Interviewer: What chemical problem does this site pose for a nanobody?

Designer: The target is a PqqD family protein from Sphingomonadales, possibly just one domain of it. The site consists mostly of strands and loops, with hydrophobic side chains interspersed among charged ones, so a binder must cover oily surface without stranding a charge. All the structures and outcomes here are model predictions, untested by experiment.

Interviewer: The target sequence is: MTIESECTIRKSENFVETVVDEELVLMHIVDGRFYALKDTGRHAWKLLDEHARFGDLVEAVCGDYDVSEKTCREELGRLFDDLRERTLVSIDC

The starting nanobody is: EVQLQASGGGFVQPGGSLRLSCAASGSLSSLFLVGWFRQAPGKEREFVSAIFNSKKTVSYYADSVKGRFTISRDNSKNTVYLQMNSLRAEDTATYYCAPLQSLSDESGYRYWGQGTQVTVSS

Modelled complex:
Amino acid sequence: MTIESECTIRKSENFVETVVDEELVLMHIVDGRFYALKDTGRHAWKLLDEHARFGDLVEAVCGDYDVSEKTCREELGRLFDDLRERTLVSIDC
Amino acid sequence: EVQLQASGGGFVQPGGSLRLSCAASGSLSSLFLVGWFRQAPGKEREFVSAIFNSKKTVSYYADSVKGRFTISRDNSKNTVYLQMNSLRAEDTATYYCAPLQSLSDESGYRYWGQGTQVTVSS
Repeated sequence: MTIESECTIRKSENFVETVVDEELVLMHIVDGRFYALKDTGRHAWKLLDEHARFGDLVEAVCGDYDVSEKTCREELGRLFDDLRERTLVSIDC
Repeated sequence: EVQLQASGGGFVQPGGSLRLSCAASGSLSSLFLVGWFRQAPGKEREFVSAIFNSKKTVSYYADSVKGRFTISRDNSKNTVYLQMNSLRAEDTATYYCAPLQSLSDESGYRYWGQGTQVTVSS
């Protein structure tokens, strides 16, 4: 799935989150499956509290790392697509 | 492979208490976390509580049991406990303990093993 810059991304309410040994752990309320985010993934997750537009998220994340915007956009797109499939976020285009 | 065995179930009246044990066949400290689940007849299995293998103890509880159940870990005995207080009829179920794996484990499959029956009835 291709996520365009104007798409909006929002956290779901199907989880609880906590920090365990510097990893952000998200646990799905119903089945108890958990997800751990670290490094860029944890950073991107926290930025969802401040930005909803994918383009804004790409700019915010990529400004903190020495990678091309194209690479960053592709990696964030995969991350958010994975989170959407696991019902941790919703994506409106 | 570390196997988990649930035990300690029984018959108890409403308001009573039970402590369940989840014994590991190997080193409990090698598991990222251990969770308790339960399944009543005709119902889907549901999450009850989880405890992490972390520097500071971190635990989670489903809303339906929060304040009544306490999960704990004793690594020297390779056992996770679930202390269940103020039991209600709706807590009647088979209780299972299982390791919870990280997101990088795409299988989603869990080996549930045998559970332990908890029956709360007047």

Numbering runs sequentially along each chain, with no antibody scheme. What does the first trial, F52L in the binder's CDR2, do?

Designer: Predicted affinity is lower. Neither the start nor the variant has a reliable pose, so contacts cannot say why. The start remains the running best.

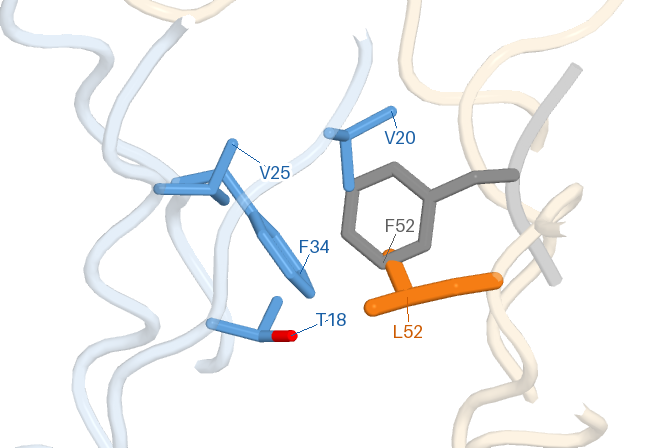
F52L near target T18, V20, V25 and F34, with the old side chain gray, the new one orange and target residues blue. Only one of the repeated predictions is pictured each time, with dashes for its possible hydrogen bonds; the text goes by what most predictions agree on, which may be fewer bonds.

Interviewer: What about L33N in CDR1 with L100T in CDR3?

Designer: Computed binding goes down. Two leucines turn polar at once, and with the pose still uncertain, neither can be singled out.

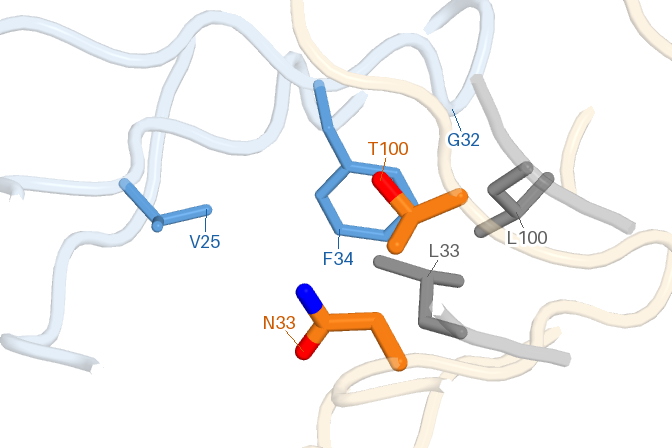
L33N and L100T with target V25, G32 and F34.

Interviewer: And A50L with S54K, both in CDR2?

Designer: Predicted affinity decreases. The pair adds bulk and a positive charge, but yields no dependable placement on the target.

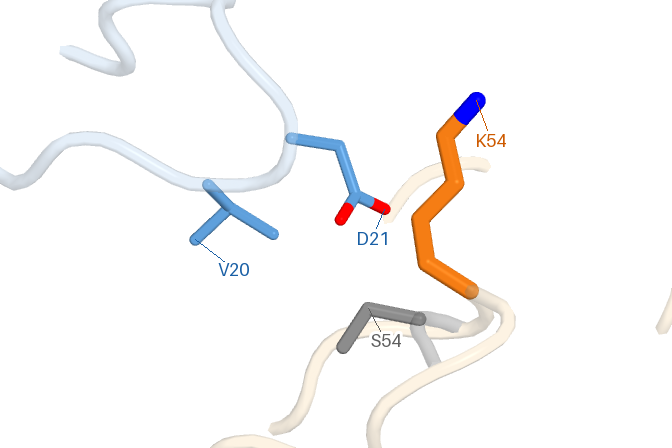
S54K with target V20 and D21.

Interviewer: How does K55L, in the same loop, fare?

Designer: It gives lower predicted affinity. A charged side chain becomes hydrophobic, and the binding geometry stays unresolved.

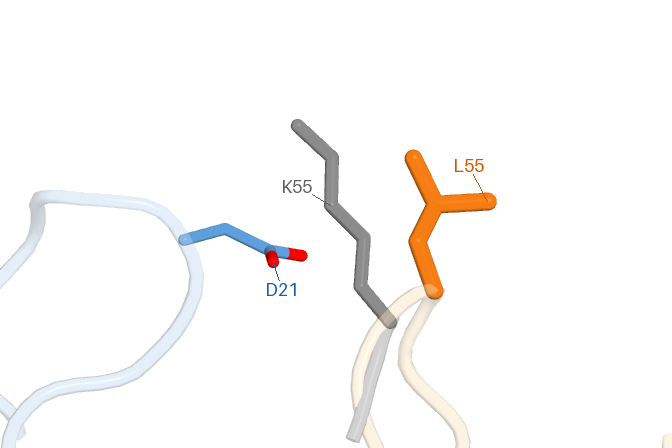
K55L with target D21.

Interviewer: What happens with S102L in CDR3?

Designer: Computed binding goes down. Leucine offers more oily surface than serine, but there is no trustworthy pose to show where it goes.

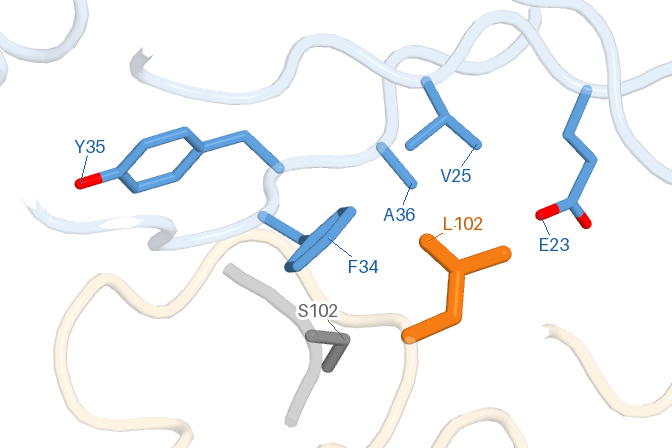
S102L with target E23, V25, F34, Y35 and A36.

Interviewer: And F32S in CDR1?

Designer: Predicted affinity is lower. Removing the ring may cost packing or alter the loop, though the models are too uncertain to tell.

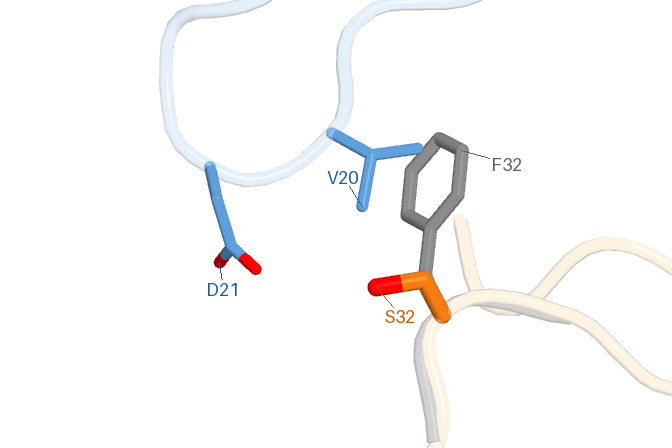
F32S with target V20 and D21, the old binder laid onto the new pose.

Interviewer: What does S102M do?

Designer: Predicted affinity decreases, again without a settled pose. Neither long hydrophobic replacement improves on serine here, and the running best is still the start.

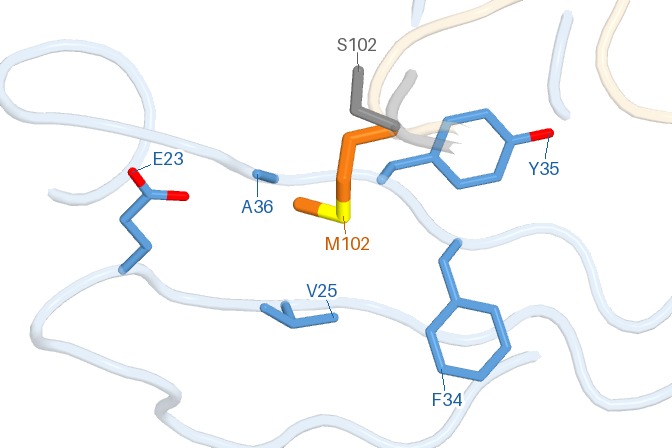
S102M with target E23, V25, F34, Y35 and A36.

Interviewer: What about L100M in CDR3?

Designer: Computed binding goes up. A credible pose now appears, with the binder's M100 against target M27 and G32. Methionine is hydrophobic like leucine but unbranched and more flexible, which may help it lie across this patch. This becomes the running best.

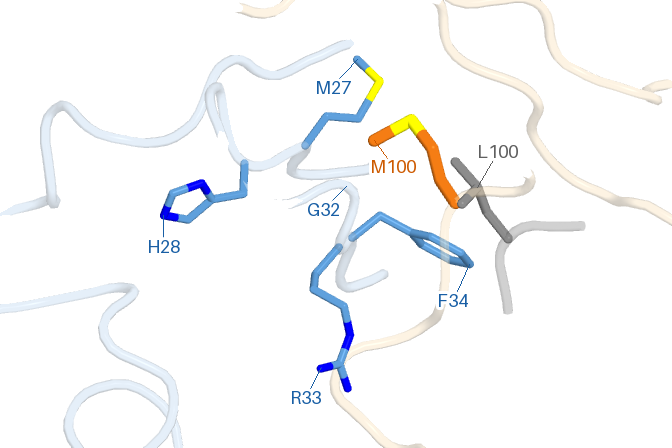
L100M with target M27, H28, G32, R33 and F34.

Interviewer: Building on that, what of S54R in CDR2 with G108T in CDR3?

Designer: Predicted affinity is far lower. The binder's S54 only grazes target V20 and D21, and its G108 grazes target R33. With both enlarged, the pose becomes unreliable. Crowding or a changed loop shape could be responsible, at either position.

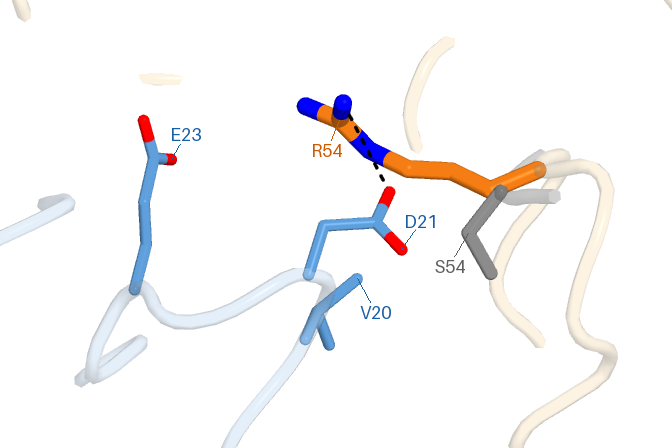
S54R with target V20, D21 and E23.

Interviewer: And Q101E in CDR3?

Designer: Predicted affinity decreases. Glutamate keeps glutamine's backbone hydrogen bonds to the backbone of target G32 and F34. Elsewhere, binder L103 leaves target L88, and binder D105 loses a backbone-mediated hydrogen bond to target R33. The added charge may shift the loop.

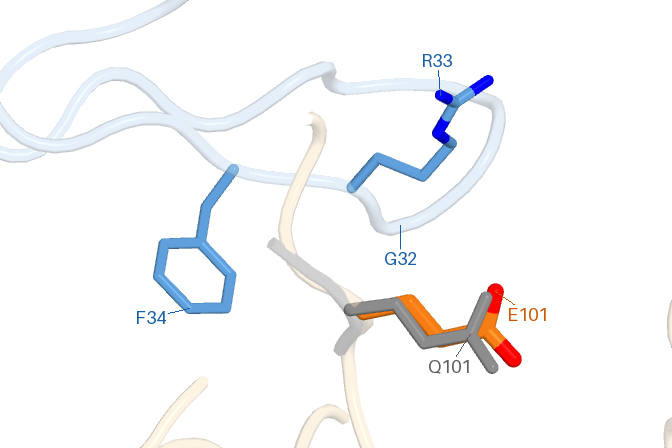
Q101E with target G32, R33 and F34.

Interviewer: How about S102N with G108K, both in CDR3?

Designer: Computed binding is essentially unchanged, so the running best stays. Asparagine still rests on target F34 but lacks serine's backbone-mediated hydrogen bond to target R33. K108 finds no steady partner, and the binder's R110 comes close to the like-charged R33. The same L103 and D105 contacts disappear as with Q101E, so those losses alone probably don't explain that earlier drop.

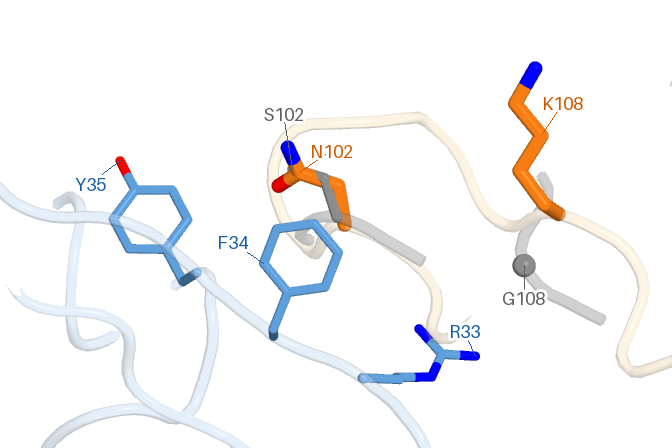
S102N and G108K with target R33, F34 and Y35.

Interviewer: What does R110Y, near the end of CDR3, do?

Designer: Computed binding goes down sharply. Arginine only brushes target D31 and G32, yet tyrosine leaves no reliable pose. Such light contact hardly explains the loss, though the positive charge may suit the acidic D31.

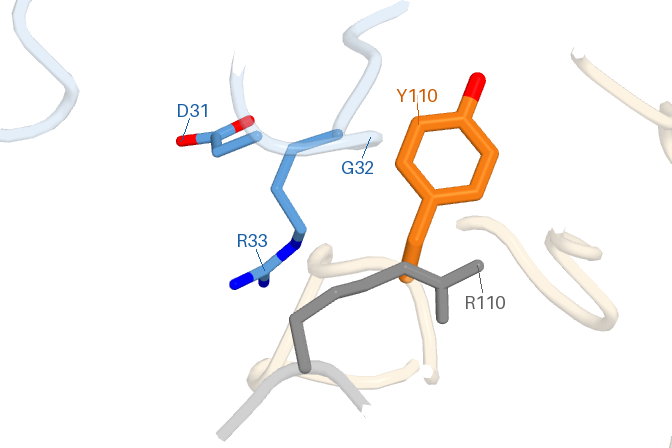
R110Y with target D31, G32 and R33, the variant laid onto the earlier design's pose.

Interviewer: And F32L in CDR1 with L103V in CDR3?

Designer: Predicted affinity is much lower. In the running best, the binder's F32 lies against target F34. Its L103 nestles among target F15, R33, F34, Y35, R86 and L88, with backbone-mediated hydrogen bonds to F34 and R86. The variant has no dependable pose. Valine may be too short to fill that space, but the lost ring could matter too.

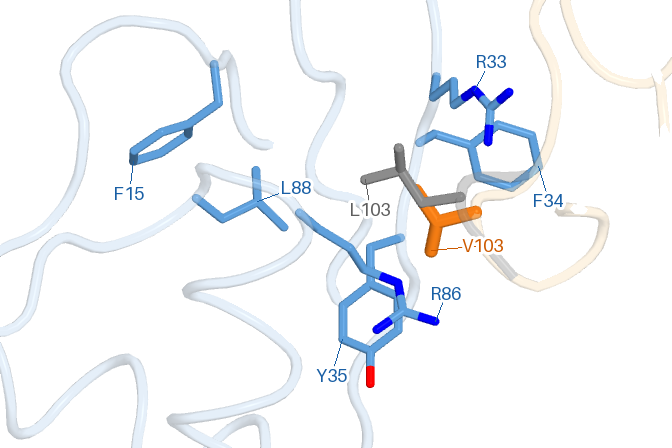
L103V with target F15, R33, F34, Y35, R86 and L88.

Interviewer: What about L28I in CDR1 with Y109E in CDR3?

Designer: Predicted affinity increases, and both are carried forward in the new running best. Neither position touches the target steadily, before or after, and binder D105 loses its hydrogen bond to target R33. The contacts don't account for the gain, and neither substitution can take the credit alone.

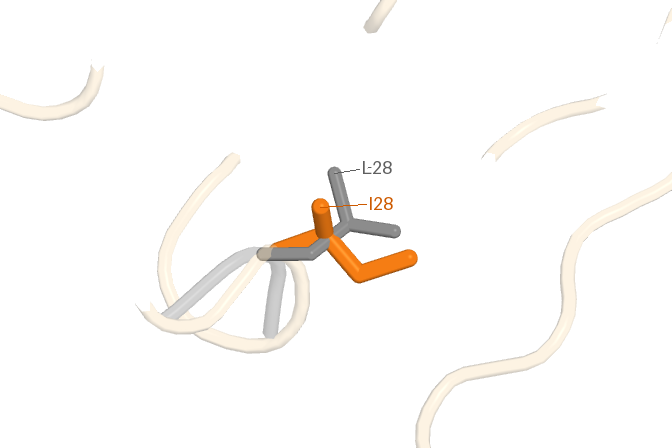
L28I, with no target residue close enough to be drawn.

Interviewer: How do F52Y in CDR2 and S102T in CDR3 fare?

Designer: Computed binding goes down steeply. The binder's F52 covers target T18, V20, V25 and M27, and its S102 sits on target F34. After the substitutions, the pose is no longer credible. A hydroxyl may be unwelcome on that largely oily patch, or threonine's branch may disturb CDR3.

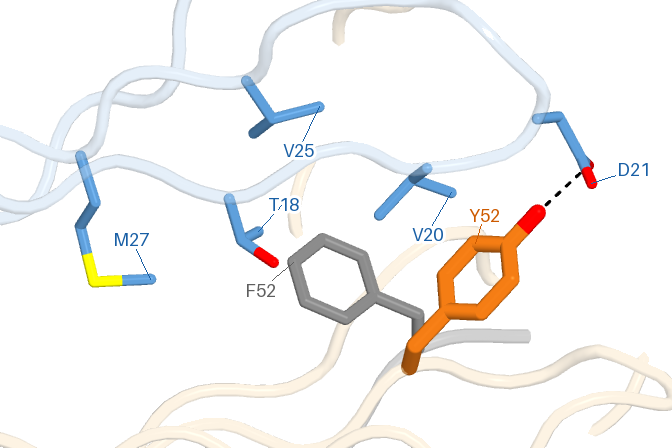
F52Y with target T18, V20, D21, V25 and M27.

Interviewer: And L33A in CDR1?

Designer: Predicted affinity is higher, making this the running best. Leucine touches target M27 and F34, whereas alanine makes no steady contact, but other residues adjust. Binder M100 now reaches target F34. In the framework, F37 moves from target V30 to D31, and F47 from target V16 to G32. Binder Q101 gives up its backbone bond to G32. The smaller side chain plausibly lets its neighbours settle into a better fit.

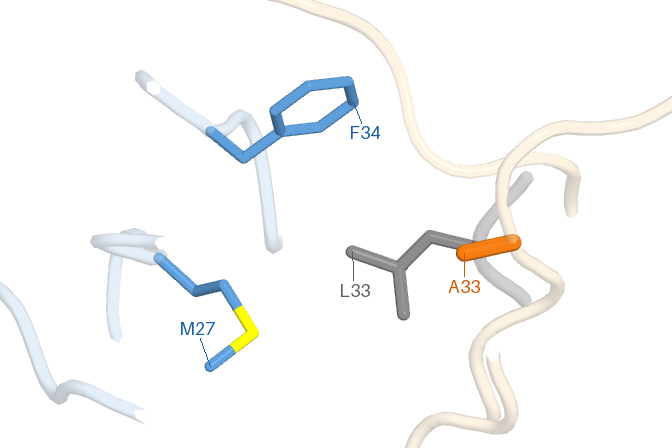
L33A with target M27 and F34.

Interviewer: What happens with F32Y in CDR1 and K55R in CDR2?

Designer: There is a large decrease in predicted affinity. Tyrosine keeps the contact with target F34 and adds a hydrogen bond to target E23. Arginine only skims target D21, where lysine both packs and makes a backbone-mediated hydrogen bond. The framework also suffers: F37 leaves target D31, E44 leaves V30, and F47 loses its backbone bond to I29. The new bond may come at the price of tilting the binder.

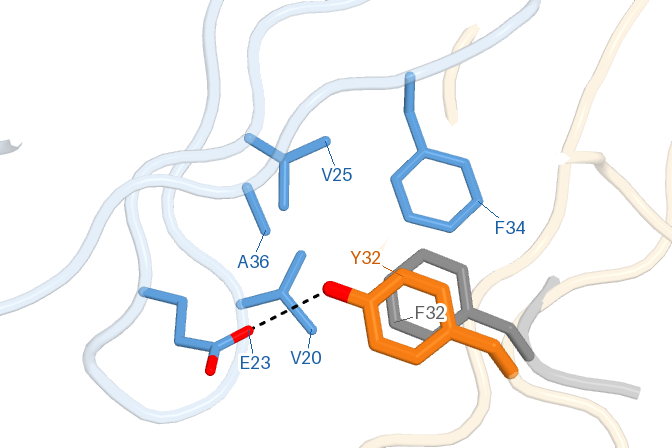
F32Y with target V20, E23, V25, F34 and A36.

Interviewer: And K55R by itself?

Designer: Predicted affinity stays about the same, and the substitution is not kept. Arginine preserves the hydrogen bond to target D21, though not lysine's packing. That points to F32Y, alone or in combination, as the source of the previous drop.

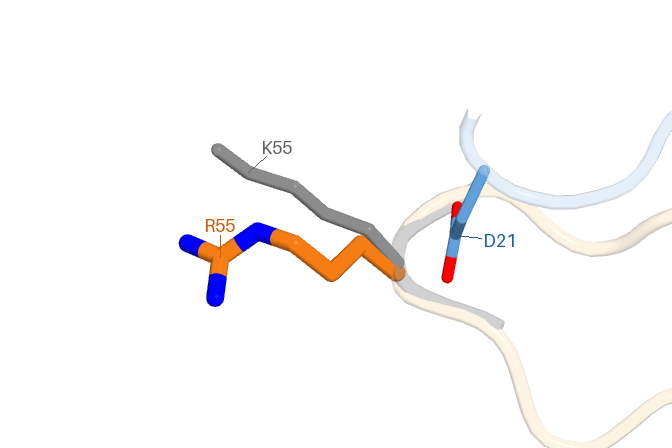
K55R with target D21.

Interviewer: Which design is best overall?

Designer: The one carrying L28I, L33A, L100M and Y109E. Its predicted affinity is far higher than the start's, and its modelled interface is moderately confident.

Its sequence is: EVQLQASGGGFVQPGGSLRLSCAASGSISSLFAVGWFRQAPGKEREFVSAIFNSKKTVSYYADSVKGRFTISRDNSKNTVYLQMNSLRAEDTATYYCAPMQSLSDESGERYWGQGTQVTVSS

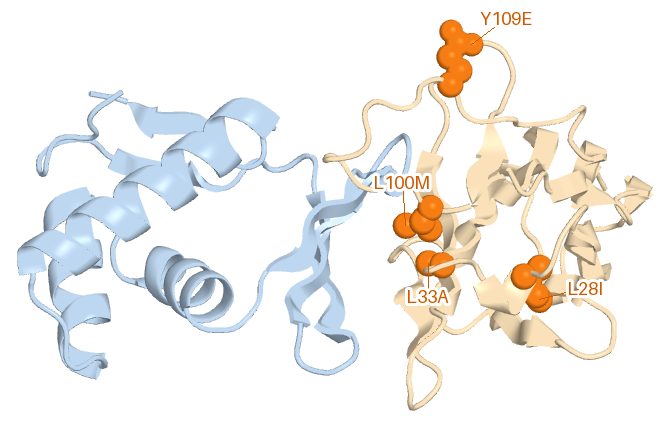
The whole final complex, target pale blue and binder pale orange, with side chains that differ from the start as orange spheres.

Interviewer: So what does this target want from a binder?

Designer: The predictions favor hydrophobic cover for its strands, anchored by backbone hydrogen bonds. In the binder's CDR3, flexible M100 spans target M27, G32 and F34. Neutral Q101 bonds to target R33 and, along with L103, pairs with the backbone of F34. L103 also fills the space by target F15, Y35 and L88.

Plain phenylalanines suit binder position 32, on target F34, and position 52, on target T18, V20 and M27, while small alanine suits position 33. Lysine or arginine serves at 55, beside target D21, and arginine is preferred at 110, where it bonds to the backbone of target D31. Framework F37, E44, F47 and Y60 extend the interface, though none was varied.

The predictions argue against an acid at binder position 101, tyrosine at 110, and replacing the phenylalanine at 32 or 52. Long hydrophobic residues at 102 also look unpromising, on the evidence of uncertain poses. Enlarging 54 and 108 or shortening 103 calls for caution, although those changes were only tried in pairs.